# Fitting a helical minibinder to a UPF0175 family protein

A lone tryptophan marked the binding site on the target, a bacterial protein of the UPF0175 family. Beside it ran a helix bearing a stripe of leucine and isoleucine side chains, bordered by charged residues. The starting design was a helical minibinder of 83 residues. All structures and outcomes described here came from computer predictions, not from experiments.

Target sequence: MLKVQTLVEAQLYPNTDAVIADALRHLLRARPELKIQLAIYRYQNENISLAKAASFAGVSWAQMKDILLEKGISLKLGVETLTEAQNEIQALRQELHECHCN

Starting binder sequence: SEERREREREILRQVQQKFYALEEILEEMIRNPELSPEKRKEIKRRLKNTANILKAIAEHEAKFPPFLRKLYEDLMRRIEAAQ

A model of the two together, with the target as the first chain:
Amino acid sequence: MLKVQTLVEAQLYPNTDAVIADALRHLLRARPELKIQLAIYRYQNENISLAKAASFAGVSWAQMKDILLEKGISLKLGVETLTEAQNEIQALRQELHECHCN
Amino acid sequence: SEERREREREILRQVQQKFYALEEILEEMIRNPELSPEKRKEIKRRLKNTANILKAIAEHEAKFPPFLRKLYEDLMRRIEAAQ
Repeated sequence: MLKVQTLVEAQLYPNTDAVIADALRHLLRARPELKIQLAIYRYQNENISLAKAASFAGVSWAQMKDILLEKGISLKLGVETLTEAQNEIQALRQELHECHCN
Repeated sequence: SEERREREREILRQVQQKFYALEEILEEMIRNPELSPEKRKEIKRRLKNTANILKAIAEHEAKFPPFLRKLYEDLMRRIEAAQ
């Protein structure tokens, strides 16, 4: 059985973490549906925001919302989500004030 | 219960105020001649995303009343039309 360590010993990769990272990158490229499934998992288990789940899955916020609702997953849209919206509003205001275009 | 209805009214009030804030930001973007086309596109994308989050909050925490739906639709239409 081929082991991850054998690739390192053969000097094809600097360490086992590099082998695993490259393998995961290729896997997710070959099977992009896994990114959506992992986003769902992370939303439910790692307490990530809907926005972060959407970014990870490579879909829009609205698409991710629809995916979670279709799966029957409760959304976390309470006070924290209002706070996130307010933070974005303030960031937009600040960015408009910081424009130094002549 | 009345406690629940008061919470729902407060959520809808906050959503409404934030829609107004997004409208103000859009107007500031339109009036700023020094913004690059790429920056305008980025701001438009962020405005649409925030409006959709607010819409989802209203739908999830309360009923999305017609007056807020009209504000959302008008805002989205204006964002799309802005250069």

On the binder's first helix, Ala21, Leu22 and Ile25 surrounded target Ile89. On its second, Ile43 lay against target Leu92 and Leu96, Arg46 paired with target Glu88 and Glu95, and Ile53 and Ala56 met target Trp61. Every mutation was made in the binder, and each variant was compared with the baseline, meaning the best design up to that point.

## Variant 1

Glu34→Lys, Leu35→Ile, Leu47→Val and Leu54→Ile together left the ranking about the same. In the binder's loop, Lys34 gave up the contact with target Cys101, and Ile35 kept target Cys99 but lost Leu96. In exchange, binder Ile25 reached that leucine, and Ile54 settled against target Ala85. These small losses and gains may have cancelled, and the baseline was kept.

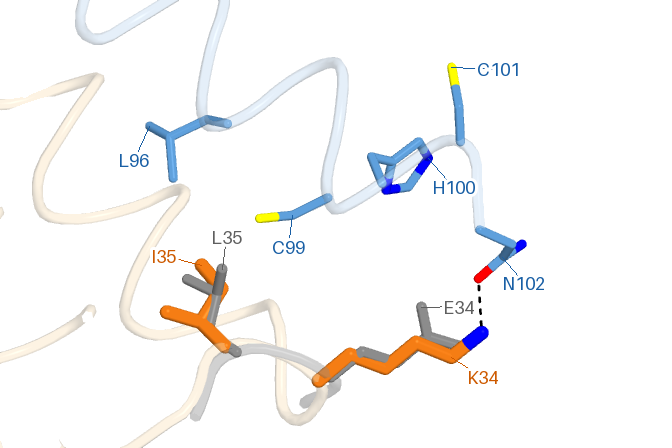
Leu35→Ile and Glu34→Lys are shown near target Leu96, Cys99 and Cys101, with old side chains gray, new ones orange and target residues blue. Throughout, dashed lines are the polar contacts of just the one model drawn; the description keeps to bonds found in a majority of the models.

## Variant 2

Ile53→Val ranked level with the baseline and was not adopted. Valine is one carbon smaller than isoleucine but still branched and nonpolar, and it still rested on target Trp61. The extra carbon appeared dispensable at this point on the second helix.

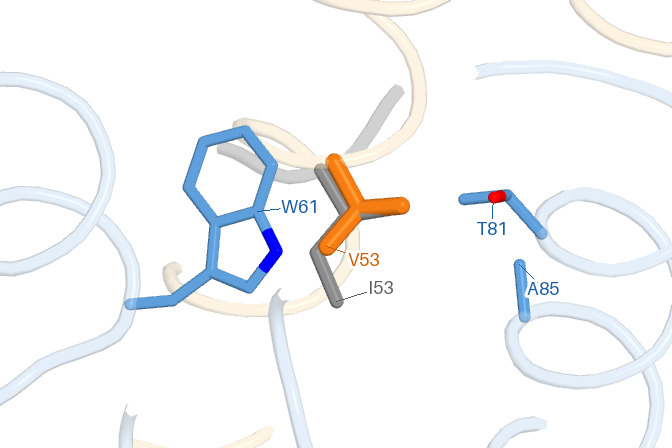
Ile53→Val is shown with target Trp61, Thr81 and Ala85.

## Variant 3

With Gln14→Lys, Met29→Phe, Leu35→Asn and Ala56→Ser, the design was predicted to bind far more weakly. Binder Gln14 had contacted target Leu82, Leu35 had covered target Leu96 and Cys99, and Ala56 had sat against target Trp61 and Lys65. Greater polarity beside these largely nonpolar partners may have been costly, but the variant could not be placed reliably on the target, and no single mutation could be blamed.

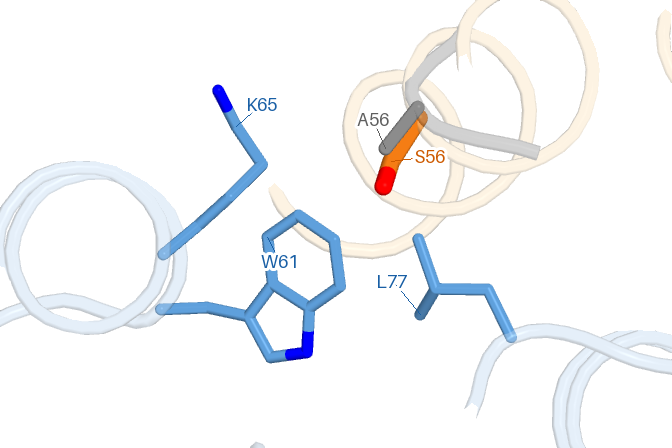
Ala56→Ser is shown near target Trp61, Lys65 and Leu77, with the variant overlaid on the earlier design's pose.

## Variant 4

Leu22→Tyr, Glu28→Lys, Arg46→Val and His60→Glu ranked far worse. No dependable complex emerged, leaving only the old contacts as a guide. Valine could not reproduce the salt bridges from binder Arg46 to target Glu88 and Glu95. The set also enlarged a side chain facing target Ile89 and put an acid where histidine had met target Leu75 and Leu77. Any of these changes might have contributed.

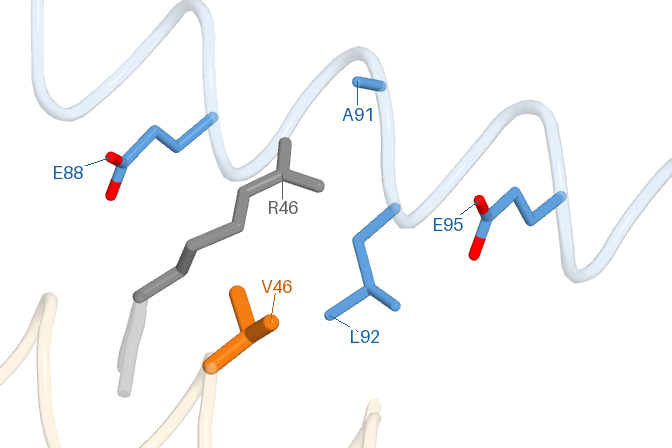
Arg46→Val is shown with target Glu88, Leu92 and Glu95.

## Variant 5

Predicted affinity hardly changed with Glu28→Asp, Asn52→Tyr and Leu54→Phe. Both new rings on the second helix found partners: Tyr52 reached target Leu69, and Phe54 spread across target Leu82, Ala85, Gln86 and Ile89. Binder Asn49 also gained a hydrogen bond to target Lys65. However, binder Gln14 and Lys18 left target Leu82, and Lys18 lost its hydrogen bond to target Gln86. One helix seemed to gain at the other's expense, and the baseline stood.

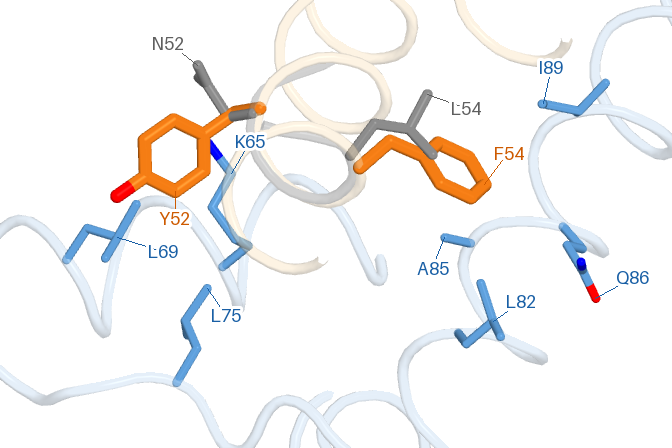
Leu54→Phe and Asn52→Tyr are shown near target Leu69, Leu82 and Ile89, with the old binder overlaid on the new pose.

## Variant 6

Ala21→Gly made no appreciable difference to the ranking. Removing the methyl group cost this first-helix position its contact with target Ile89, while binder Ile25 picked up target Leu96. The methyl was probably a minor contributor, and alanine stayed in the baseline.

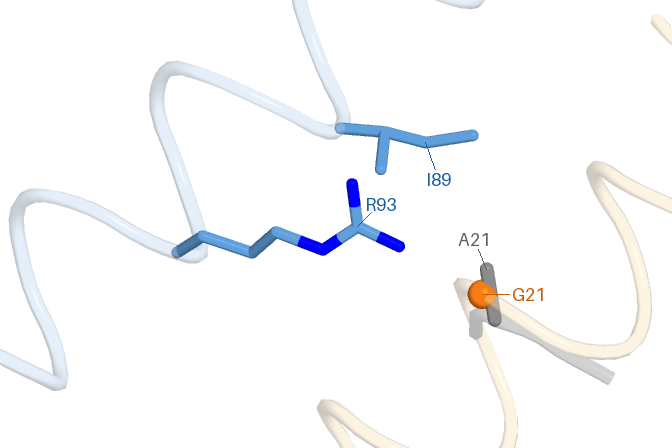
Ala21→Gly is shown with target Ile89 and Arg93.

## Variant 7

The combination of Glu34→Asp, Lys39→Ile, Arg46→Phe and Ile53→Ala was expected to reduce affinity greatly. Binder Lys39 and Arg46 had both formed salt bridges with target Glu95, and their nonpolar replacements offered it no countercharge. Alanine also had less surface than isoleucine to present to target Trp61. Lost charge pairing was a plausible cause, although the bound arrangement was too uncertain to confirm it.

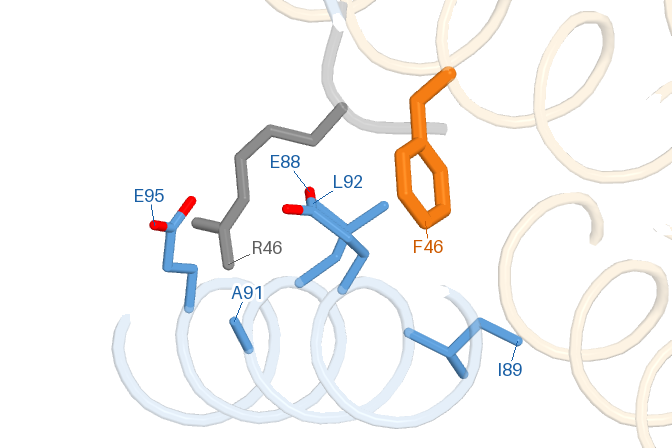
Arg46→Phe is shown with target Glu88, Leu92 and Glu95.

## Variant 8

A variant carrying Lys39→Arg, Ile43→Asp, Asn49→Lys and Asn52→Ala ranked far worse. The binder's two asparagines had only grazed target Trp61, whereas Ile43 had nestled against target Leu92 and Leu96. Stripping water from a carboxylate to bury it among leucines is costly, which made Asp43 the leading suspect. It was not tested alone, however, and no trustworthy structure of the complex was obtained.

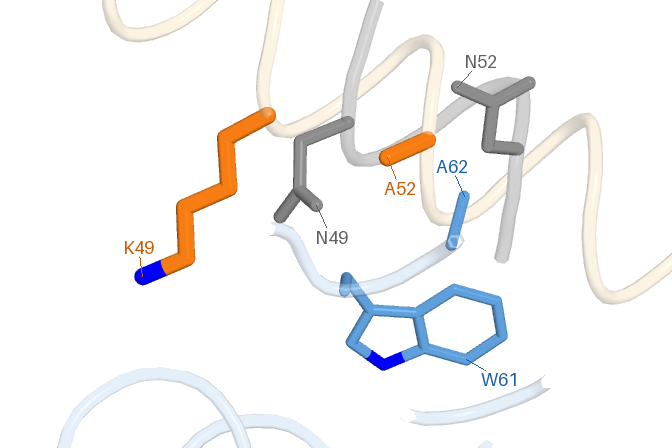
Asn49→Lys and Asn52→Ala are shown near target Trp61 and Ala62, with the variant overlaid on the earlier design's pose.

## Variant 9

The single mutant Arg46→Asn was predicted to bind more weakly. Asparagine kept the contact with target Leu92 but, being short and neutral, lost the salt bridges to target Glu88 and Glu95. Binder His60 also slipped off target Leu75. The result pointed to the reach and charge of arginine as useful, and suggested that its removal had contributed in variants 4 and 7.

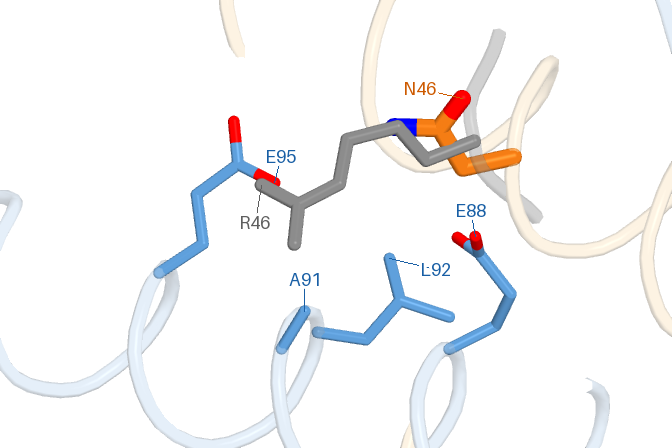
Arg46→Asn is shown with target Glu88, Leu92 and Glu95.

## Variant 10

Asn52→Tyr, on its own, ranked better and became the baseline. Where asparagine had only brushed target Trp61, the larger ring lay against target Leu69. Binder Asn49 gained contact with target Ala62 and a hydrogen bond to Lys65, and binder Asn32 met target His100. These gains apparently outweighed the contacts lost by binder Thr50, Ala56 and His60. In variant 5, the accompanying mutations had presumably masked the benefit.

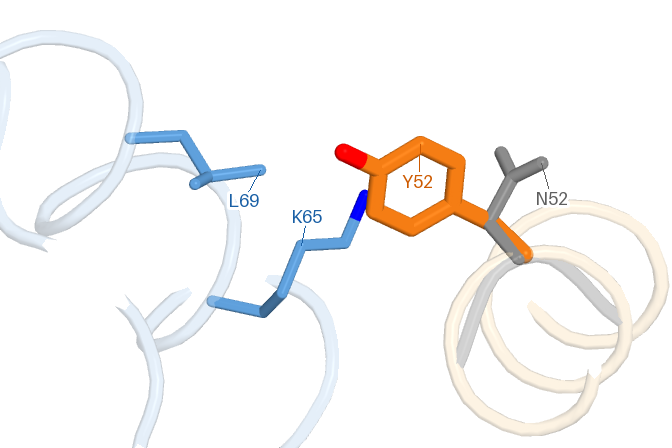
Asn52→Tyr is shown near target Lys65 and Leu69, with the old binder overlaid on the new pose.

## Variant 11

Lys18→Gln, Ile25→Leu and Arg45→Lys were together expected to enhance affinity, and all three were carried forward. Leu25 retained target Ile89, Leu92 and Arg93 and added Leu96, while binder Thr50 returned to target Ala85. Gln18 stayed against target Gln86 and Ile89, but without lysine's hydrogen bond or its contact with target Leu82. Lys45 lost a salt bridge to target Asp66.

Fuller coverage of the nonpolar stripe might have helped. Yet Ile25 had reached target Leu96 in variants 1 and 6 with no net benefit, so the contacts did not clearly explain the gain.

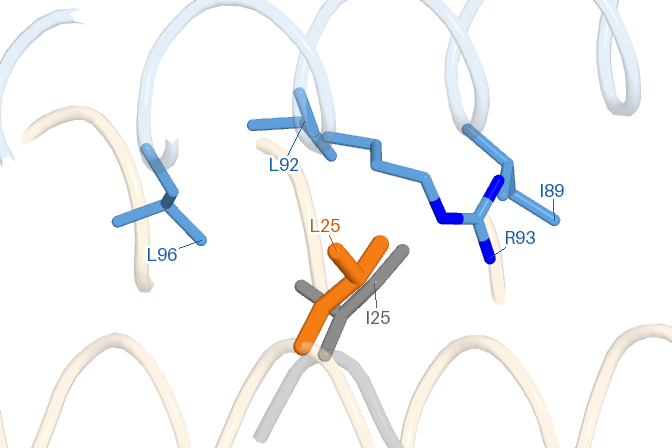
Ile25→Leu is shown with target Ile89, Leu92, Arg93 and Leu96.

## Variant 12

Ile53→Thr ranked far worse. Isoleucine had pressed against target Trp61 and Lys65, whereas the smaller, more polar threonine only skimmed target Trp61 and Thr81. Binder Ala56 and Ile57 also lost target Leu77. Since the similarly sized valine had been tolerated in the starting design, the hydroxyl seemed poorly suited to this environment.

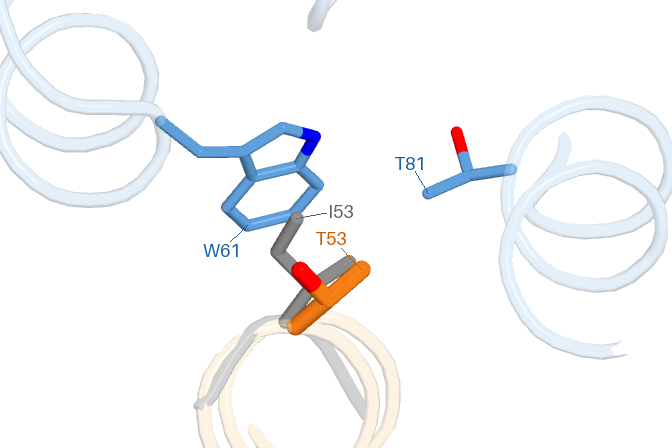
Ile53→Thr is shown near target Trp61 and Thr81, with the old binder overlaid on the new pose.

## Variant 13

After Ala56→Asp, the design was predicted to bind much more weakly. Aspartate traded alanine's contact with target Leu77 for contact with target Trp61 and a salt bridge to Lys65. Meanwhile, binder Asn49 lost target Ala62 and its hydrogen bond to that same lysine, and binder Tyr52 left target Leu69. The new salt bridge seemed a poor exchange for the network gained in variant 10.

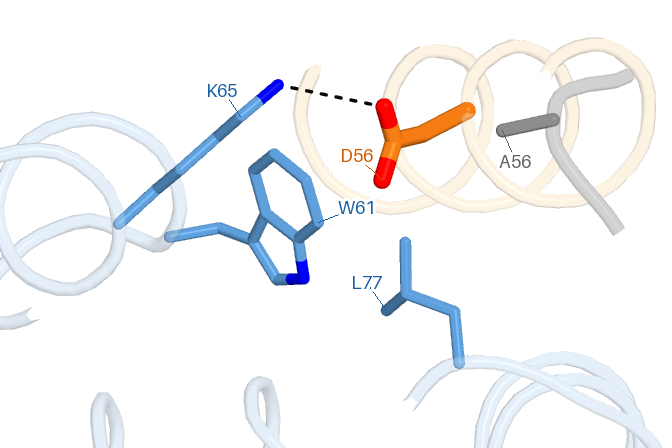
Ala56→Asp is shown with target Trp61, Lys65 and Leu77.

## Variant 14

Thr50→Ala left the ranking essentially unchanged and was not retained. Threonine had rested on target Ala85 and Ile89, while alanine made only glancing contact with target Trp61 and Ile89. Binder Leu25 also lost target Leu92. The contacts did not explain why this thinner packing was tolerated.

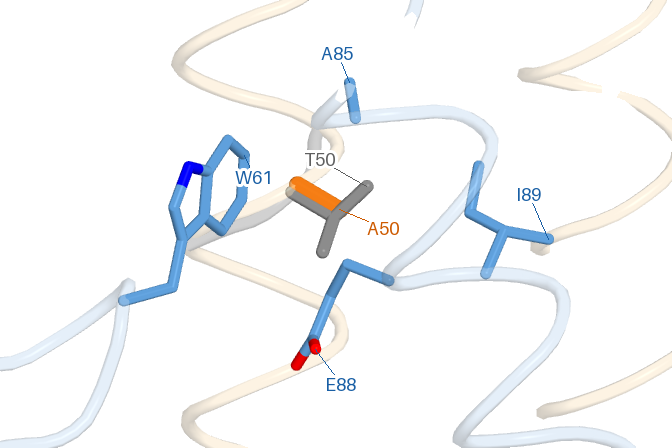
Thr50→Ala is shown with target Trp61, Ala85 and Ile89.

## Variant 15

With Ile53→Thr, Lys55→Tyr, Ala56→Asp and Ile57→Val, the design was predicted to bind more tightly, and it became the baseline. The second helix now met the target differently. Asp56 formed hydrogen bonds to the backbone of target Leu50 and Ala51, and to Trp61. Those backbone groups lay at the start of a helix, where unpaired amide hydrogens typically welcome a carboxylate.

Binder Tyr55 lay against target Ala51 and Trp61, where lysine had had no steady partner. Position 53 moved from target Trp61 and Lys65 to Thr81 and Ala85, and binder Val57 kept target Thr81 and Leu82 while releasing Leu77. Binder Tyr52 switched from target Leu69 to Ala51 and Lys52, and binder Asn49 transferred its hydrogen bond to that lysine.

Two of these mutations had each ranked far worse alone. Their effect therefore depended on their neighbors, probably because the rearranged interface gave them different partners, and the credit belonged to the set.

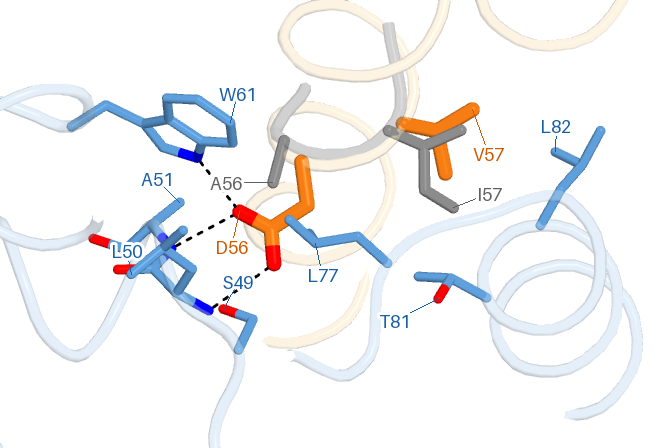
Ala56→Asp and Ile57→Val are shown near target Leu50, Ala51, Trp61 and Leu82, with the old binder overlaid on the new pose.

## Variant 16

Leu25→Met, Glu34→Trp and Ile43→Leu ranked on a par with the baseline, which was kept. Flexible methionine covered the same target residues as Leu25. In the binder's loop, Trp34 gained target His100, but Leu43 sat more loosely against target Leu92 and Leu96 than isoleucine had. The effects may have been small or mutually offsetting.

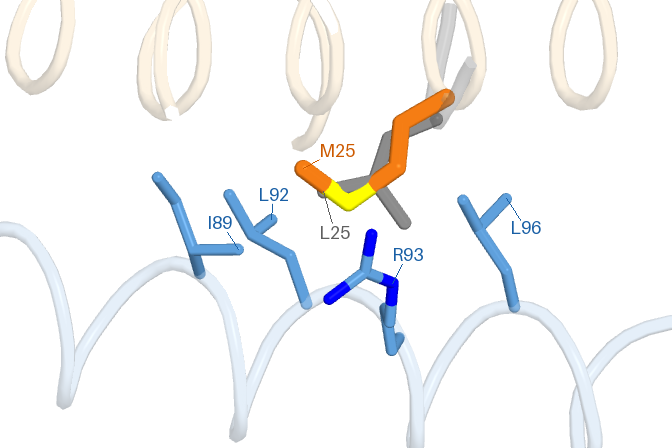
Leu25→Met is shown with target Ile89, Leu92, Arg93 and Leu96.

## Variant 17

Together, Leu25→Ile, Tyr52→Asn and Phe67→Tyr were expected to reduce affinity. Binder Tyr52 had covered target Ala51, Lys52 and Ser55 and formed a hydrogen bond to the serine, whereas asparagine kept only Ala51. Binder Asn49 lost its hydrogen bond to target Lys52, and His60 left target Trp61. Ile25 fell short of target Leu96, while position 67, on the binder's third helix, remained outside the interface. Loss of the ring at position 52 was a likely cause, though not an isolated one.

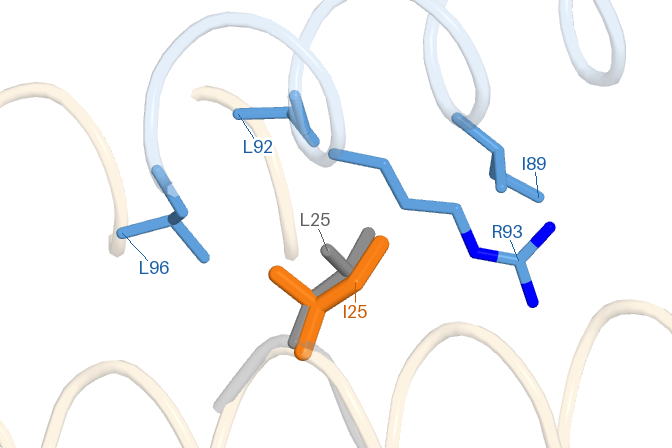
Leu25→Ile is shown with target Ile89, Leu92, Arg93 and Leu96.

## Variant 18

Tyr52→Asn, Asp56→Ala and Glu61→Tyr ranked far worse. Ala56 touched target Ser49 but could not replace aspartate's hydrogen bonds, and binder Tyr55 lost target Ala51 and Trp61. Binder Asn49 and Asn52 shifted toward target Glu46 and Asn47, while Tyr61 formed a hydrogen bond to the backbone of target Val79. The new contacts apparently did not compensate for dismantling the network around Asp56.

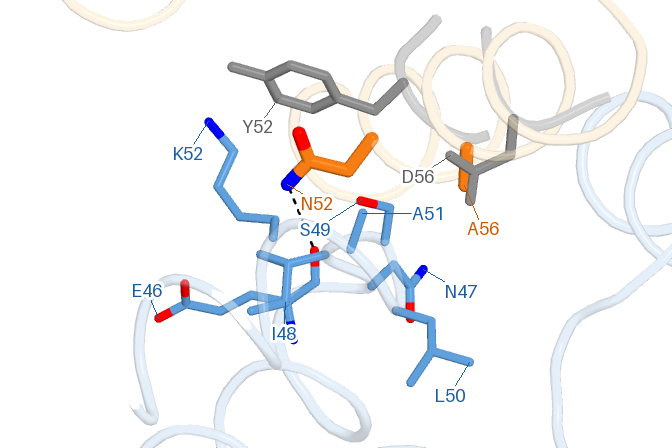
Tyr52→Asn and Asp56→Ala are shown with the target segment from Glu46 to Lys52.

## Variant 19

Leu25→Ile, Glu34→His, His60→Pro and Glu61→Val left predicted affinity about where it was, and none was adopted. This time Ile25 retained all of leucine's partners. Pro60 kept target Trp61 but lost Leu77, His34 remained peripheral, and Val61 had no lasting contact. Binder Glu24 gained a salt bridge to target Arg93, and Leu35 reached target Leu96. The tolerance of Ile25 here strengthened the suspicion that Tyr52→Asn had been the costly mutation in variant 17.

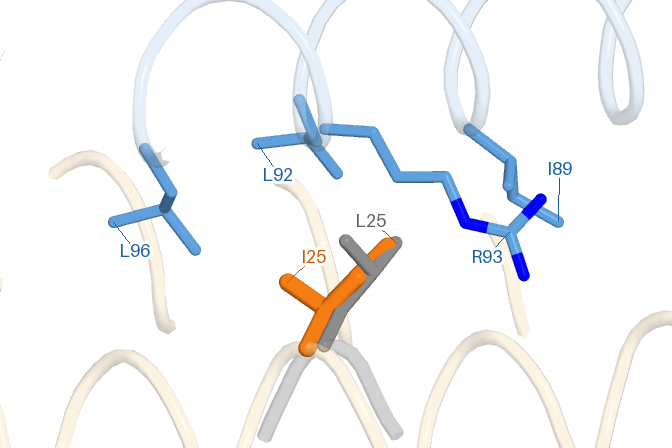
Leu25→Ile is shown beside target Ile89, Leu92, Arg93 and Leu96.

## The final design and what the target favored

The best design was variant 15, which ranked far better than the start and had a confidently predicted interface. It carried Lys18→Gln, Ile25→Leu, Arg45→Lys, Asn52→Tyr, Ile53→Thr, Lys55→Tyr, Ala56→Asp and Ile57→Val.

Final binder sequence: SEERREREREILRQVQQQFYALEELLEEMIRNPELSPEKRKEIKKRLKNTAYTLYDVAEHEAKFPPFLRKLYEDLMRRIEAAQ

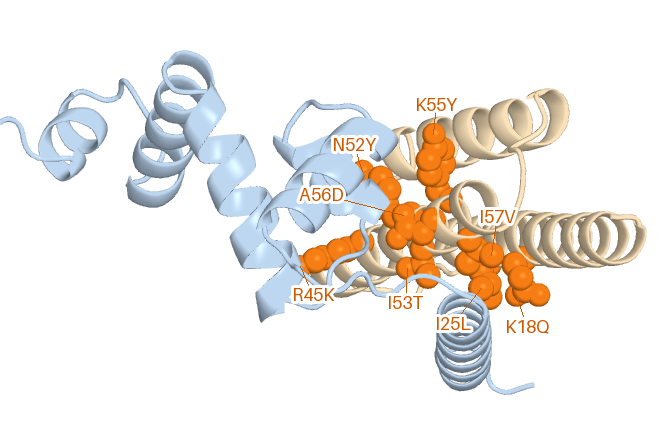
The final complex is shown with the target pale blue, the binder pale orange and side chains that differ from the start as orange spheres.

Along the target's stripe of Ile89, Leu92 and Leu96, the predictions favored aliphatic side chains at binder positions 22, 25 and 43, with leucine, isoleucine and methionine all accommodated at 25. Beside the stripe, they favored a long, positive side chain, binder Arg46, to span target Glu88 and Glu95, supported by binder Lys39. Changes to the binder's loop position 34 appeared to matter little.

Around target Trp61, the predictions favored a cooperating group of binder residues: Asp56 to accept hydrogen bonds from the target's backbone and tryptophan, tyrosines at 52 and 55 to cover the neighboring surface, and compact Thr53 and Val57 against target Thr81. They disfavored removing Arg46, as well as sets that put a charge at position 43 or removed Tyr52, with or without Asp56. They also disfavored introducing Thr53 or Asp56 alone, so these polar residues were best added together with the neighboring changes.